The target here is a TOBE domain-containing protein from an unclassified Persephonella, and the sequence shown may be just one domain of it. TOBE domains are small, strand-rich folds, best known from proteins that handle molybdate and related ions. The binder is a 64-residue helical minibinder. Everything below, shapes and verdicts alike, was calculated from predicted complexes; nobody measured binding.

Target sequence: MNKISGEIVEISSSENISLIAVNTGSRILYSLVVETPETAKYLKIGEKIYLLVKETEIALAKDMQSCQTSFLNQINCTVEKIISGKVLSKIVLNCETCQLKSILPSKAIKQMSLKENENVVALIKANEITIMEANG
Starting binder: GKKERLREYIKVFRENEDEADNVLDKLPKKEIIPALKAVLKKHGVSFTDEEPETIWEASLQQSL

In silico complex, binder last:
């Protein structure tokens, strides 16, 4: 599980869903939740929280200049370590202000010719990030 | 057999995810197998000296 600390800076709600903008220090990330400020008291501007994302839900891209995508969360990283198995690989990433881990098919890592110390963009769908309230 | 041992190792690593992840995330690659063996031994799992590939694969598959 990846865990990124941040502060809620914007909330956009409709019915039972909200798009939450979170300032992580280096950039704004987005989480889509099935909660609203009316149903969840922690959903307020200025609330300190953790963003949680499973390692299997982080995609990687190289050379994304001028590419348009629907990924609201794009984080500049370098590849620190690649741990390759027969089917699965674990990629340890140094990202702007945090470390992230991605679990991906080894086939994808081979197709990308991904190497340690390369620059990549971590891509995360807003609906694959959830929020955990930070006590304190 | 090999499949049964693989499943046993996966189960131990899933039940002790933080320990397995600390090994994978923090240690140099050459130290990973000895450290994963120590996690298995700590939790009472027997293994043979010729099982390093199975232990390595199990540590990756525990994430699914």
């Amino acid at each position: 599980m990846n865990k990124i600390s941040g502060e809620i800076v914007e909330i956009s709600s409709s019915e039972n869903i909200s798009l939450i903008a979170v300032n992580t220090g280096s950039r704004i990330l987005y989480s889509l939740v099935v909660e609203t400020p009316e149903t969840a008291k922690y959903l307020k501007i200025g609330e300190k929280i953790y963003l949680l994302v499973k390692e299997t839900e982080i995609a990687l891209a190289k050379d994304m200049q001028s590419c348009q995508t629907s990924f609201l969360n794009q984080i500049n990283c370098t590849v620190e370590k690649i741990i390759s198995g027969k089917v699965l690989s674990k990629i340890v990433l140094n990202c702007e202000t945090c470390q992230l881990k991605s679990i991906l098919p080894s086939k994808a890592i081979k197709q990308m010719s991904l190497k340690e110390n390369e620059n990549v963009v971590a891509l995360i769908k807003a609906n694959e990030i959830t929020i955990m309230e930070a006590n304190g | 057999g090999k499949k049964e041992r693989l499943r046993e190792y996966i189960k131990v690593f899933r039940e002790n995810e933080d320990e397995a992840d600390n090994v994978l995330d923090k240690l140099p690659k050459k130290e990973i197998i000895p450290a994963l063996k120590a996690v298995l031994k700590k939790h009472g799992v027997s293994f043979t000296d010729e099982e390093p590939e199975t232990i390595w694969e199990a540590s990756l598959q525990q994430s699914l």

The site is mostly strand, with loops at its edges. It mixes greasy target residues (Ile82, Ile83, Leu88, Val92, Ile103) with positive ones (Lys81, Lys86, Lys90, Lys101) and a few negative ones (Glu55, Glu80, Glu116). The starting binder lays helices 2, 3 and 4 against it. Each candidate below was built on the best design so far, which I'll call the baseline.

The first candidate carried three swaps: Asp25Tyr, Glu57Asn and Leu60Met. Binder Asp25, on helix 2, formed salt bridges with target Lys90 and Lys101 and a backbone hydrogen bond to Lys81, though it sat near the like-charged Glu55. On helix 4, binder Glu57 covered target Gly85 and Lys86 and hydrogen-bonded to the Lys86 backbone, while Leu60 lay against Leu88 and Lys90. This candidate came out far behind in the prediction, with no reliable placement of the binder, so new contacts can't be read. One likely factor is that tyrosine lacks the negative charge that paired with two lysines, but three swaps came together.

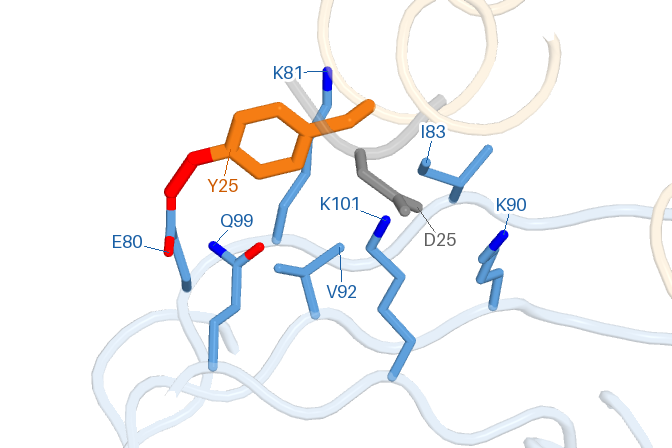
Close-up of Asp25Tyr, with the old side chain in gray, the new one in orange and target residues, including Lys90 and Lys101, in blue. Each close-up shows one of several predicted models, with close polar atoms joined by dashes; the text follows the consensus of the predictions, so the two can differ.

The next candidate paired Asp25Tyr with Ser63Arg. Binder Ser63, near the end of helix 4, rested on target Ile103; Asp25 had the same contacts as before. The modelled interface deteriorated badly, again without a dependable pose. Losing the negative charge at 25 would fit both results, although the arginine, another positive charge near a lysine-rich surface, may have contributed.

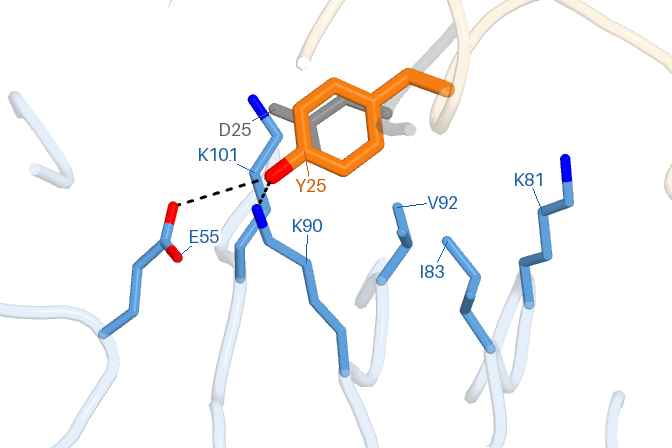
Close-up of Asp25Tyr in the second candidate, with target Glu55, Lys81, Lys90 and Lys101 among the residues drawn.

Then came Ile33Leu on helix 3 with Gln62Arg on helix 4. Neither old binder residue had a lasting contact with the target. This pair came out ahead in the prediction, so Leu33 and Arg62 joined the baseline. Leu33 still touched nothing on the target, and Arg62 ended up near Lys90, a like charge that should be mildly unfavorable. The contacts don't explain the gain.

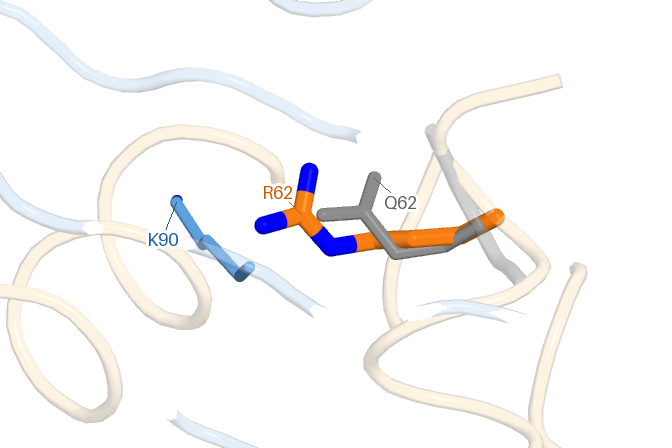
Close-up of Gln62Arg, with target Lys90 drawn.

Another candidate combined Leu24Phe, Ser63Pro and Leu64Ile. Binder Leu24, on helix 2, covered target Ile83 and Lys90 and made a backbone hydrogen bond to Lys81. Ser63 sat on Ile103, and Leu64, in the tail after helix 4, lay against Leu88. Predicted affinity decreased sharply, and the binder's position became too uncertain to interpret. Phenylalanine is bulkier than leucine and may not have fitted, but this candidate can't separate the three swaps.

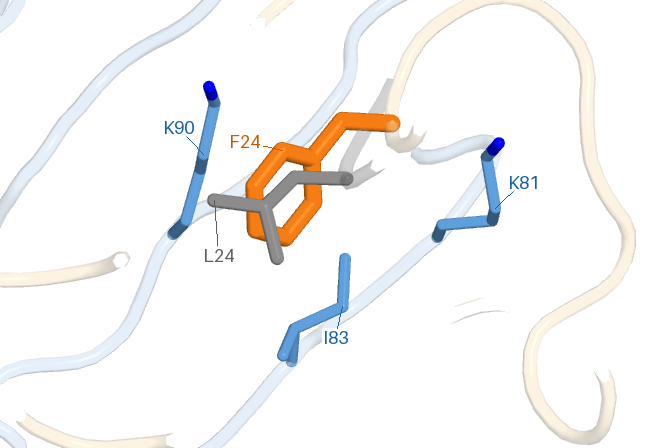
Close-up of Leu24Phe, with target Lys81, Ile83 and Lys90 drawn.

Next, Leu24Phe and Leu64Ile were tried without the proline, starting from the same contacts with target Lys81, Ile83, Lys90 and Leu88. The candidate still underperformed the baseline in silico by a wide margin, and its pose was no more trustworthy. So the proline at 63 wasn't needed for the collapse. Extra bulk at 24 remains a reasonable suspect, with the change at 64 not excluded.

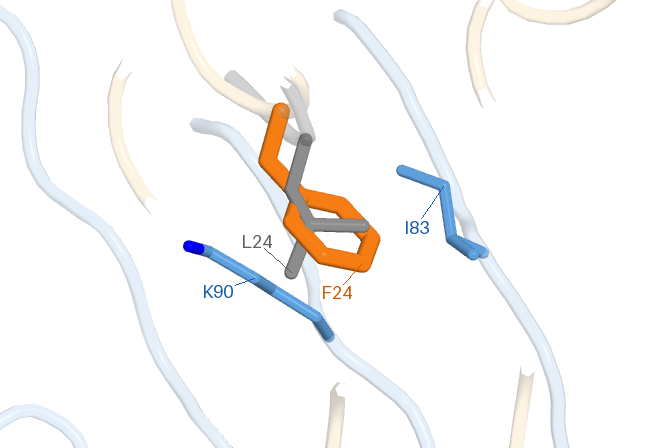
Close-up of Leu24Phe without the proline swap, with target Ile83 and Lys90 drawn.

The following candidate had Lys29Gln and Glu57Phe. Binder Lys29, on helix 3, lay along target Lys81 and formed a salt bridge with Glu116. Glu57 touched Gly85 and hydrogen-bonded to the Lys86 backbone. The modelled interface deteriorated severely, and no placement could be trusted. Glutamine has no charge to offer Glu116, and phenylalanine's side chain can't hydrogen-bond to Lys86, so either loss could matter.

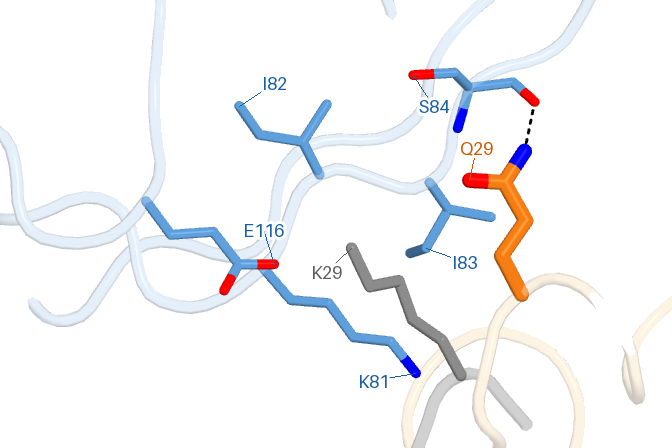
Close-up of Lys29Gln, with target Lys81 and Glu116 among the residues drawn.

Leu60Met and Leu64Pro came next. Both old binder leucines sat against target Leu88, one from helix 4 and one from the tail. The candidate fell far behind in the prediction, and its new contacts were unreadable. Methionine is still greasy, whereas proline is smaller and more rigid than leucine, so the tail swap may have cost more. That is a guess, since the two weren't separated.

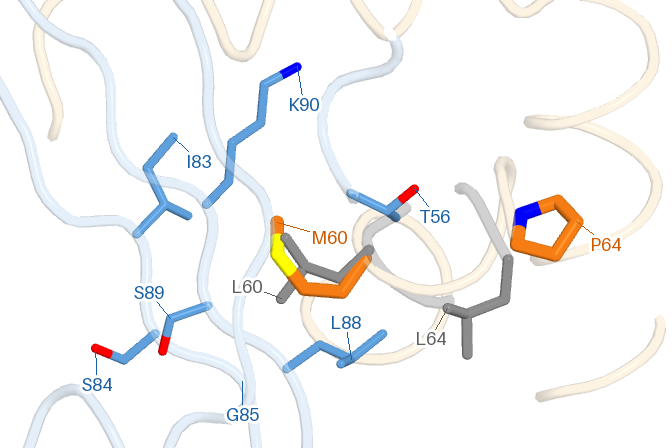
Close-up of Leu60Met and Leu64Pro, with target Leu88 and its neighbors drawn.

A further candidate joined Lys29His to Ser63Glu. The old Lys29 bridged to target Glu116 and covered Lys81; the old Ser63 touched Ile103. Predicted affinity decreased, plainly but without a collapse. His29 kept no lasting contact with the target. Glu63 stayed on Ile103 but came close to Glu55, and binder Asp25 was no longer near that same glutamate. The lost salt bridge and the new like-charge pair both point the same way.

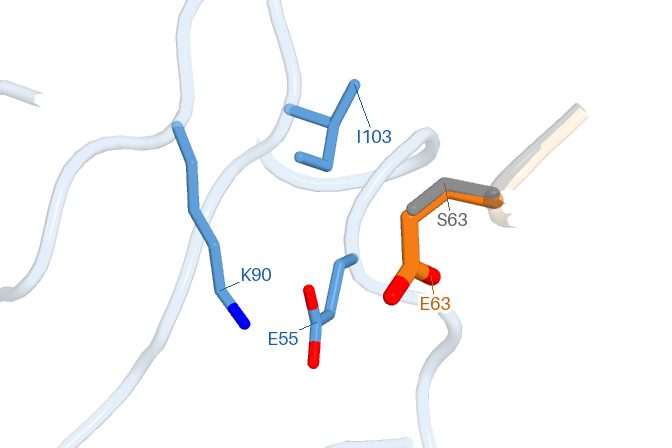
Close-up of Ser63Glu, with target Glu55, Lys90 and Ile103 drawn.

Leu27Lys was tested alone. Binder Leu27 sits in the loop between helices 2 and 3, and its only contact was a backbone hydrogen bond to target Lys81. The prediction came out level with the baseline, which was kept unchanged. Lys27 made the same backbone bond, which probably explains why the side chain mattered so little.

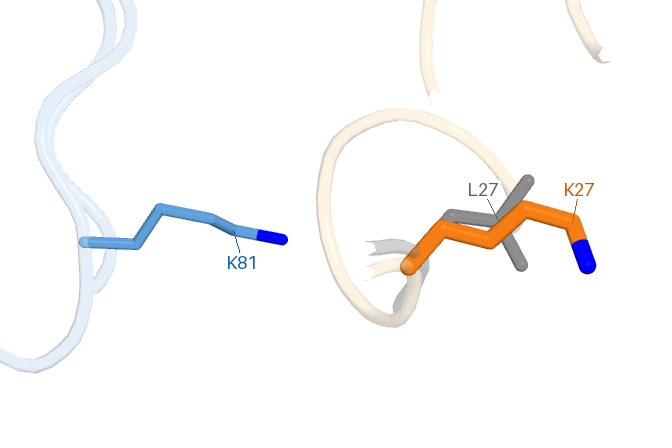
Close-up of Leu27Lys, with target Lys81 drawn.

Then Asp21Arg was joined with Trp56Phe. Binder Asp21, on helix 2, formed a salt bridge with target Lys90 while sitting near Glu55. Trp56, on helix 4, covered Ile83 and hydrogen-bonded to the Ser84 backbone. This one underperformed heavily in silico, with no believable pose. Arginine would place a positive charge near Lys90, and phenylalanine is aromatic but can't make the tryptophan's hydrogen bond. Either could have hurt.

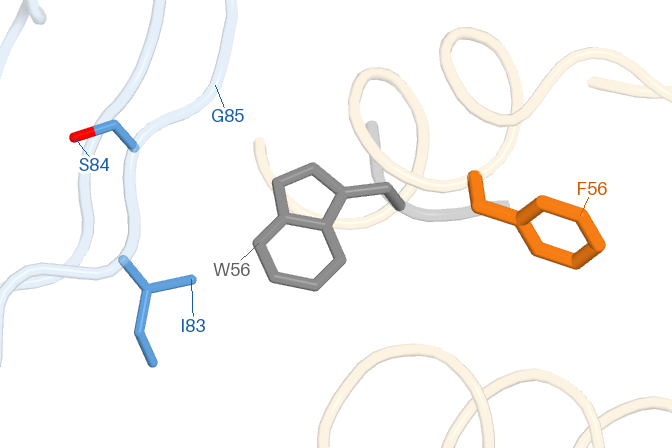
Close-up of Trp56Phe, the variant laid onto the earlier design's pose, with target Ile83, Ser84 and Gly85 drawn.

Leu6Asn, another single swap, was on helix 1, where binder Leu6 had no lasting contact with the target. The modelled interface improved, and Asn6 was carried forward. It didn't touch the target either, so the contacts offer no explanation. A polar residue may suit an exposed position better, if that is what this is.

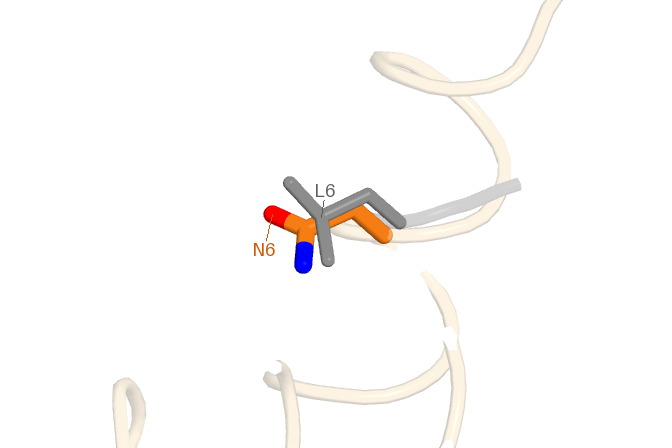
Close-up of Leu6Asn, with no target residue close enough to be drawn.

Leu24Tyr, Ser63Asn and Leu64Ile followed together. As before, the old binder residues covered target Ile83 and Lys90, Ile103, and Leu88 respectively, with Leu24 also bonded through its backbone to Lys81. The candidate landed far behind, its pose unresolved. Tyrosine, like phenylalanine, is larger than leucine, so bulk at 24 is again a plausible problem. Leu64Ile was present each time too, so the blame stays shared.

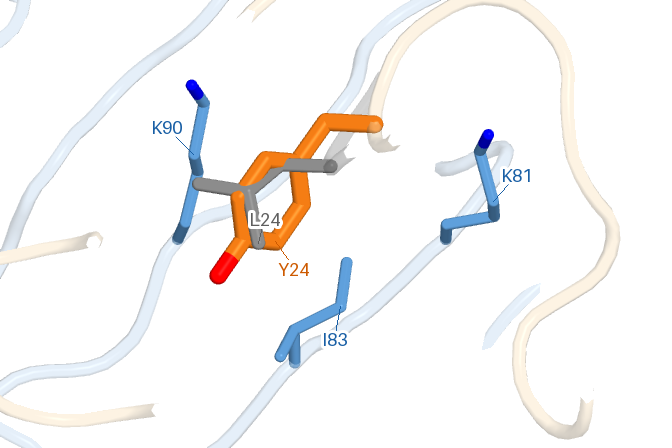
Close-up of Leu24Tyr, with target Lys81, Ile83 and Lys90 drawn.

The next pair was Lys29Glu and Glu57Asp. Old Lys29 had its salt bridge with target Glu116 and its contact with Lys81; old Glu57 touched Gly85 and bonded to the Lys86 backbone. Predicted affinity decreased to a plain degree. Glu29 held no lasting contact, while Asp57 kept the Lys86 bond but lost Gly85. Elsewhere, Ser63 gained a hydrogen bond to Glu55, Leu24 lost Lys90, and Asp25 lost its backbone bond to Lys81 and its closeness to Glu55. Reversing the charge opposite Glu116 is the likeliest culprit.

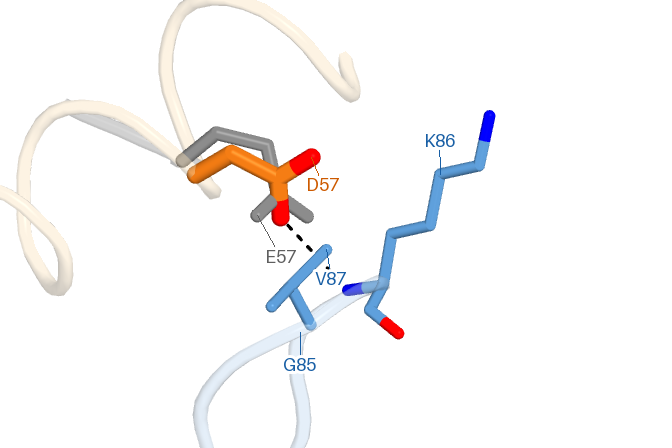
Close-up of Glu57Asp, with target Gly85, Lys86 and Val87 drawn.

Tyr9Phe and Val12Phe, both on helix 1, were combined with Glu50Ala in a loop. None of the three old binder residues had a lasting contact with the target. The candidate outperformed the baseline in silico, and all three swaps were kept. The new residues didn't reach the target, and binder Leu60 even lost its contact with Leu88. The gain may come from better packing within the binder, but the contacts can't show that.

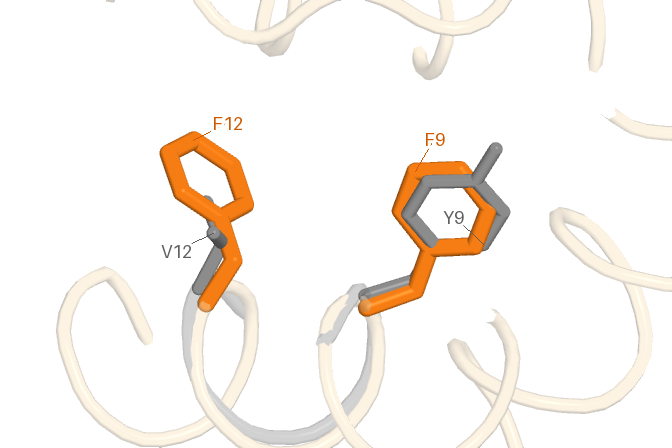
Close-up of Tyr9Phe and Val12Phe, with no target residue close enough to be drawn.

Leu27Lys was then tried again on this new baseline, where Leu27 still had only its backbone hydrogen bond to target Lys81. The result was about even, so the baseline stood. Lys27 kept the bond, and binder Leu60 regained Leu88 without any clear benefit. The side chain at 27 again seemed to matter little.

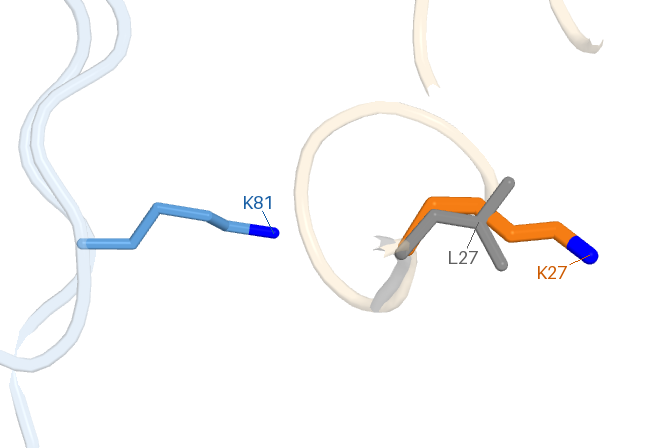
Close-up of Leu27Lys on the newer baseline, with target Lys81 drawn.

Asp21Trp came alone. Binder Asp21 still had its salt bridge with target Lys90 and its proximity to Glu55. The modelled interface deteriorated drastically, and the pose could no longer be relied on. Here the loss belongs to one swap: tryptophan is large and uncharged, so it can't replace aspartate's pairing with Lys90.

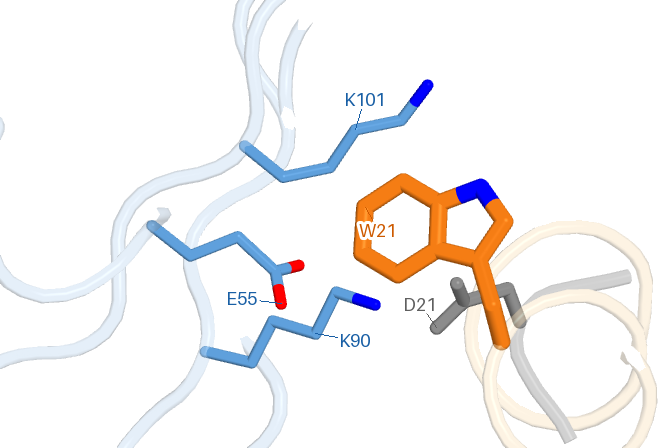
Close-up of Asp21Trp, with target Glu55, Lys90 and Lys101 drawn.

Another candidate brought together Leu27Trp, Lys29Glu and Leu64Phe. Old Leu27 had its backbone bond to target Lys81, Lys29 its contact with Lys81 and bridge to Glu116, and Leu64 its contact with Leu88. It came out far behind in the prediction. Trp27 kept the backbone bond, and Phe64 covered both Thr56 and Leu88, but Glu29 only grazed Ile82. Ser63 gained a bond to Glu55 and lost Ile103, and Asp25 moved away from Glu55. The negative charge near Glu116 probably hurt, though the other two swaps may have as well.

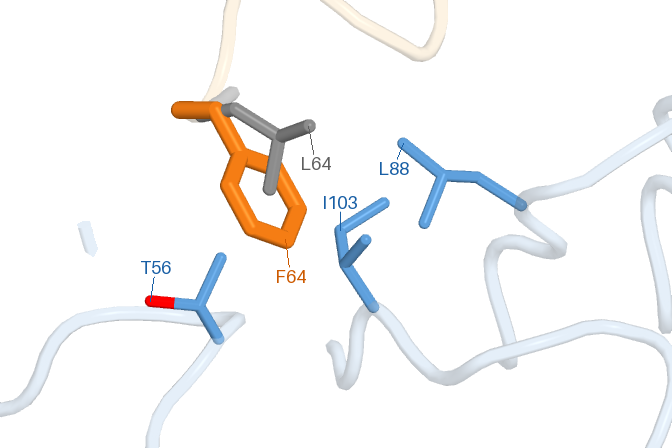
Close-up of Leu64Phe, with target Thr56, Leu88 and Ile103 drawn.

That was the last candidate. The overall best was therefore the baseline carrying Leu6Asn, Tyr9Phe, Val12Phe, Ile33Leu, Glu50Ala and Gln62Arg, predicted to be far better than the start.

Final binder: GKKERNREFIKFFRENEDEADNVLDKLPKKEILPALKAVLKKHGVSFTDAEPETIWEASLQRSL

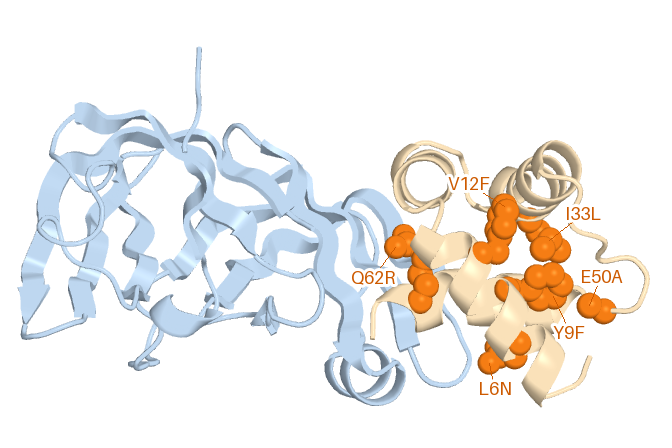
The whole final complex, with the target pale blue, the binder pale orange and the side chains that differ from the start shown as orange spheres.

So what does this target want from a binder? The predictions favor a negative residue at binder position 21, facing target Lys90; that is the best-isolated lesson. They also favor aspartate at 25, near Lys90 and Lys101, and lysine at 29, opposite Glu116. Every candidate that changed either one lost ground, though always alongside other swaps.

For the greasy patch, keep leucine at 24 over Ile83 and leucine at 64 against Leu88, and be wary of larger aromatics at 24. Tryptophan at 56 and glutamate at 57 are worth keeping for their hydrogen bonds to the target backbone, again with shared evidence. Serine at 63 is the safe choice beside Ile103, since every replacement came in a losing combination. Position 27 tolerates leucine or lysine, as its contact comes from the backbone.

Avoid putting positive charge near Lys90 or negative charge near Glu116 without good reason. Arg62 shows the first isn't an absolute rule. Finally, don't ignore residues away from the interface: every predicted gain came from swaps that made no favorable new contact with the target, and the models don't say why.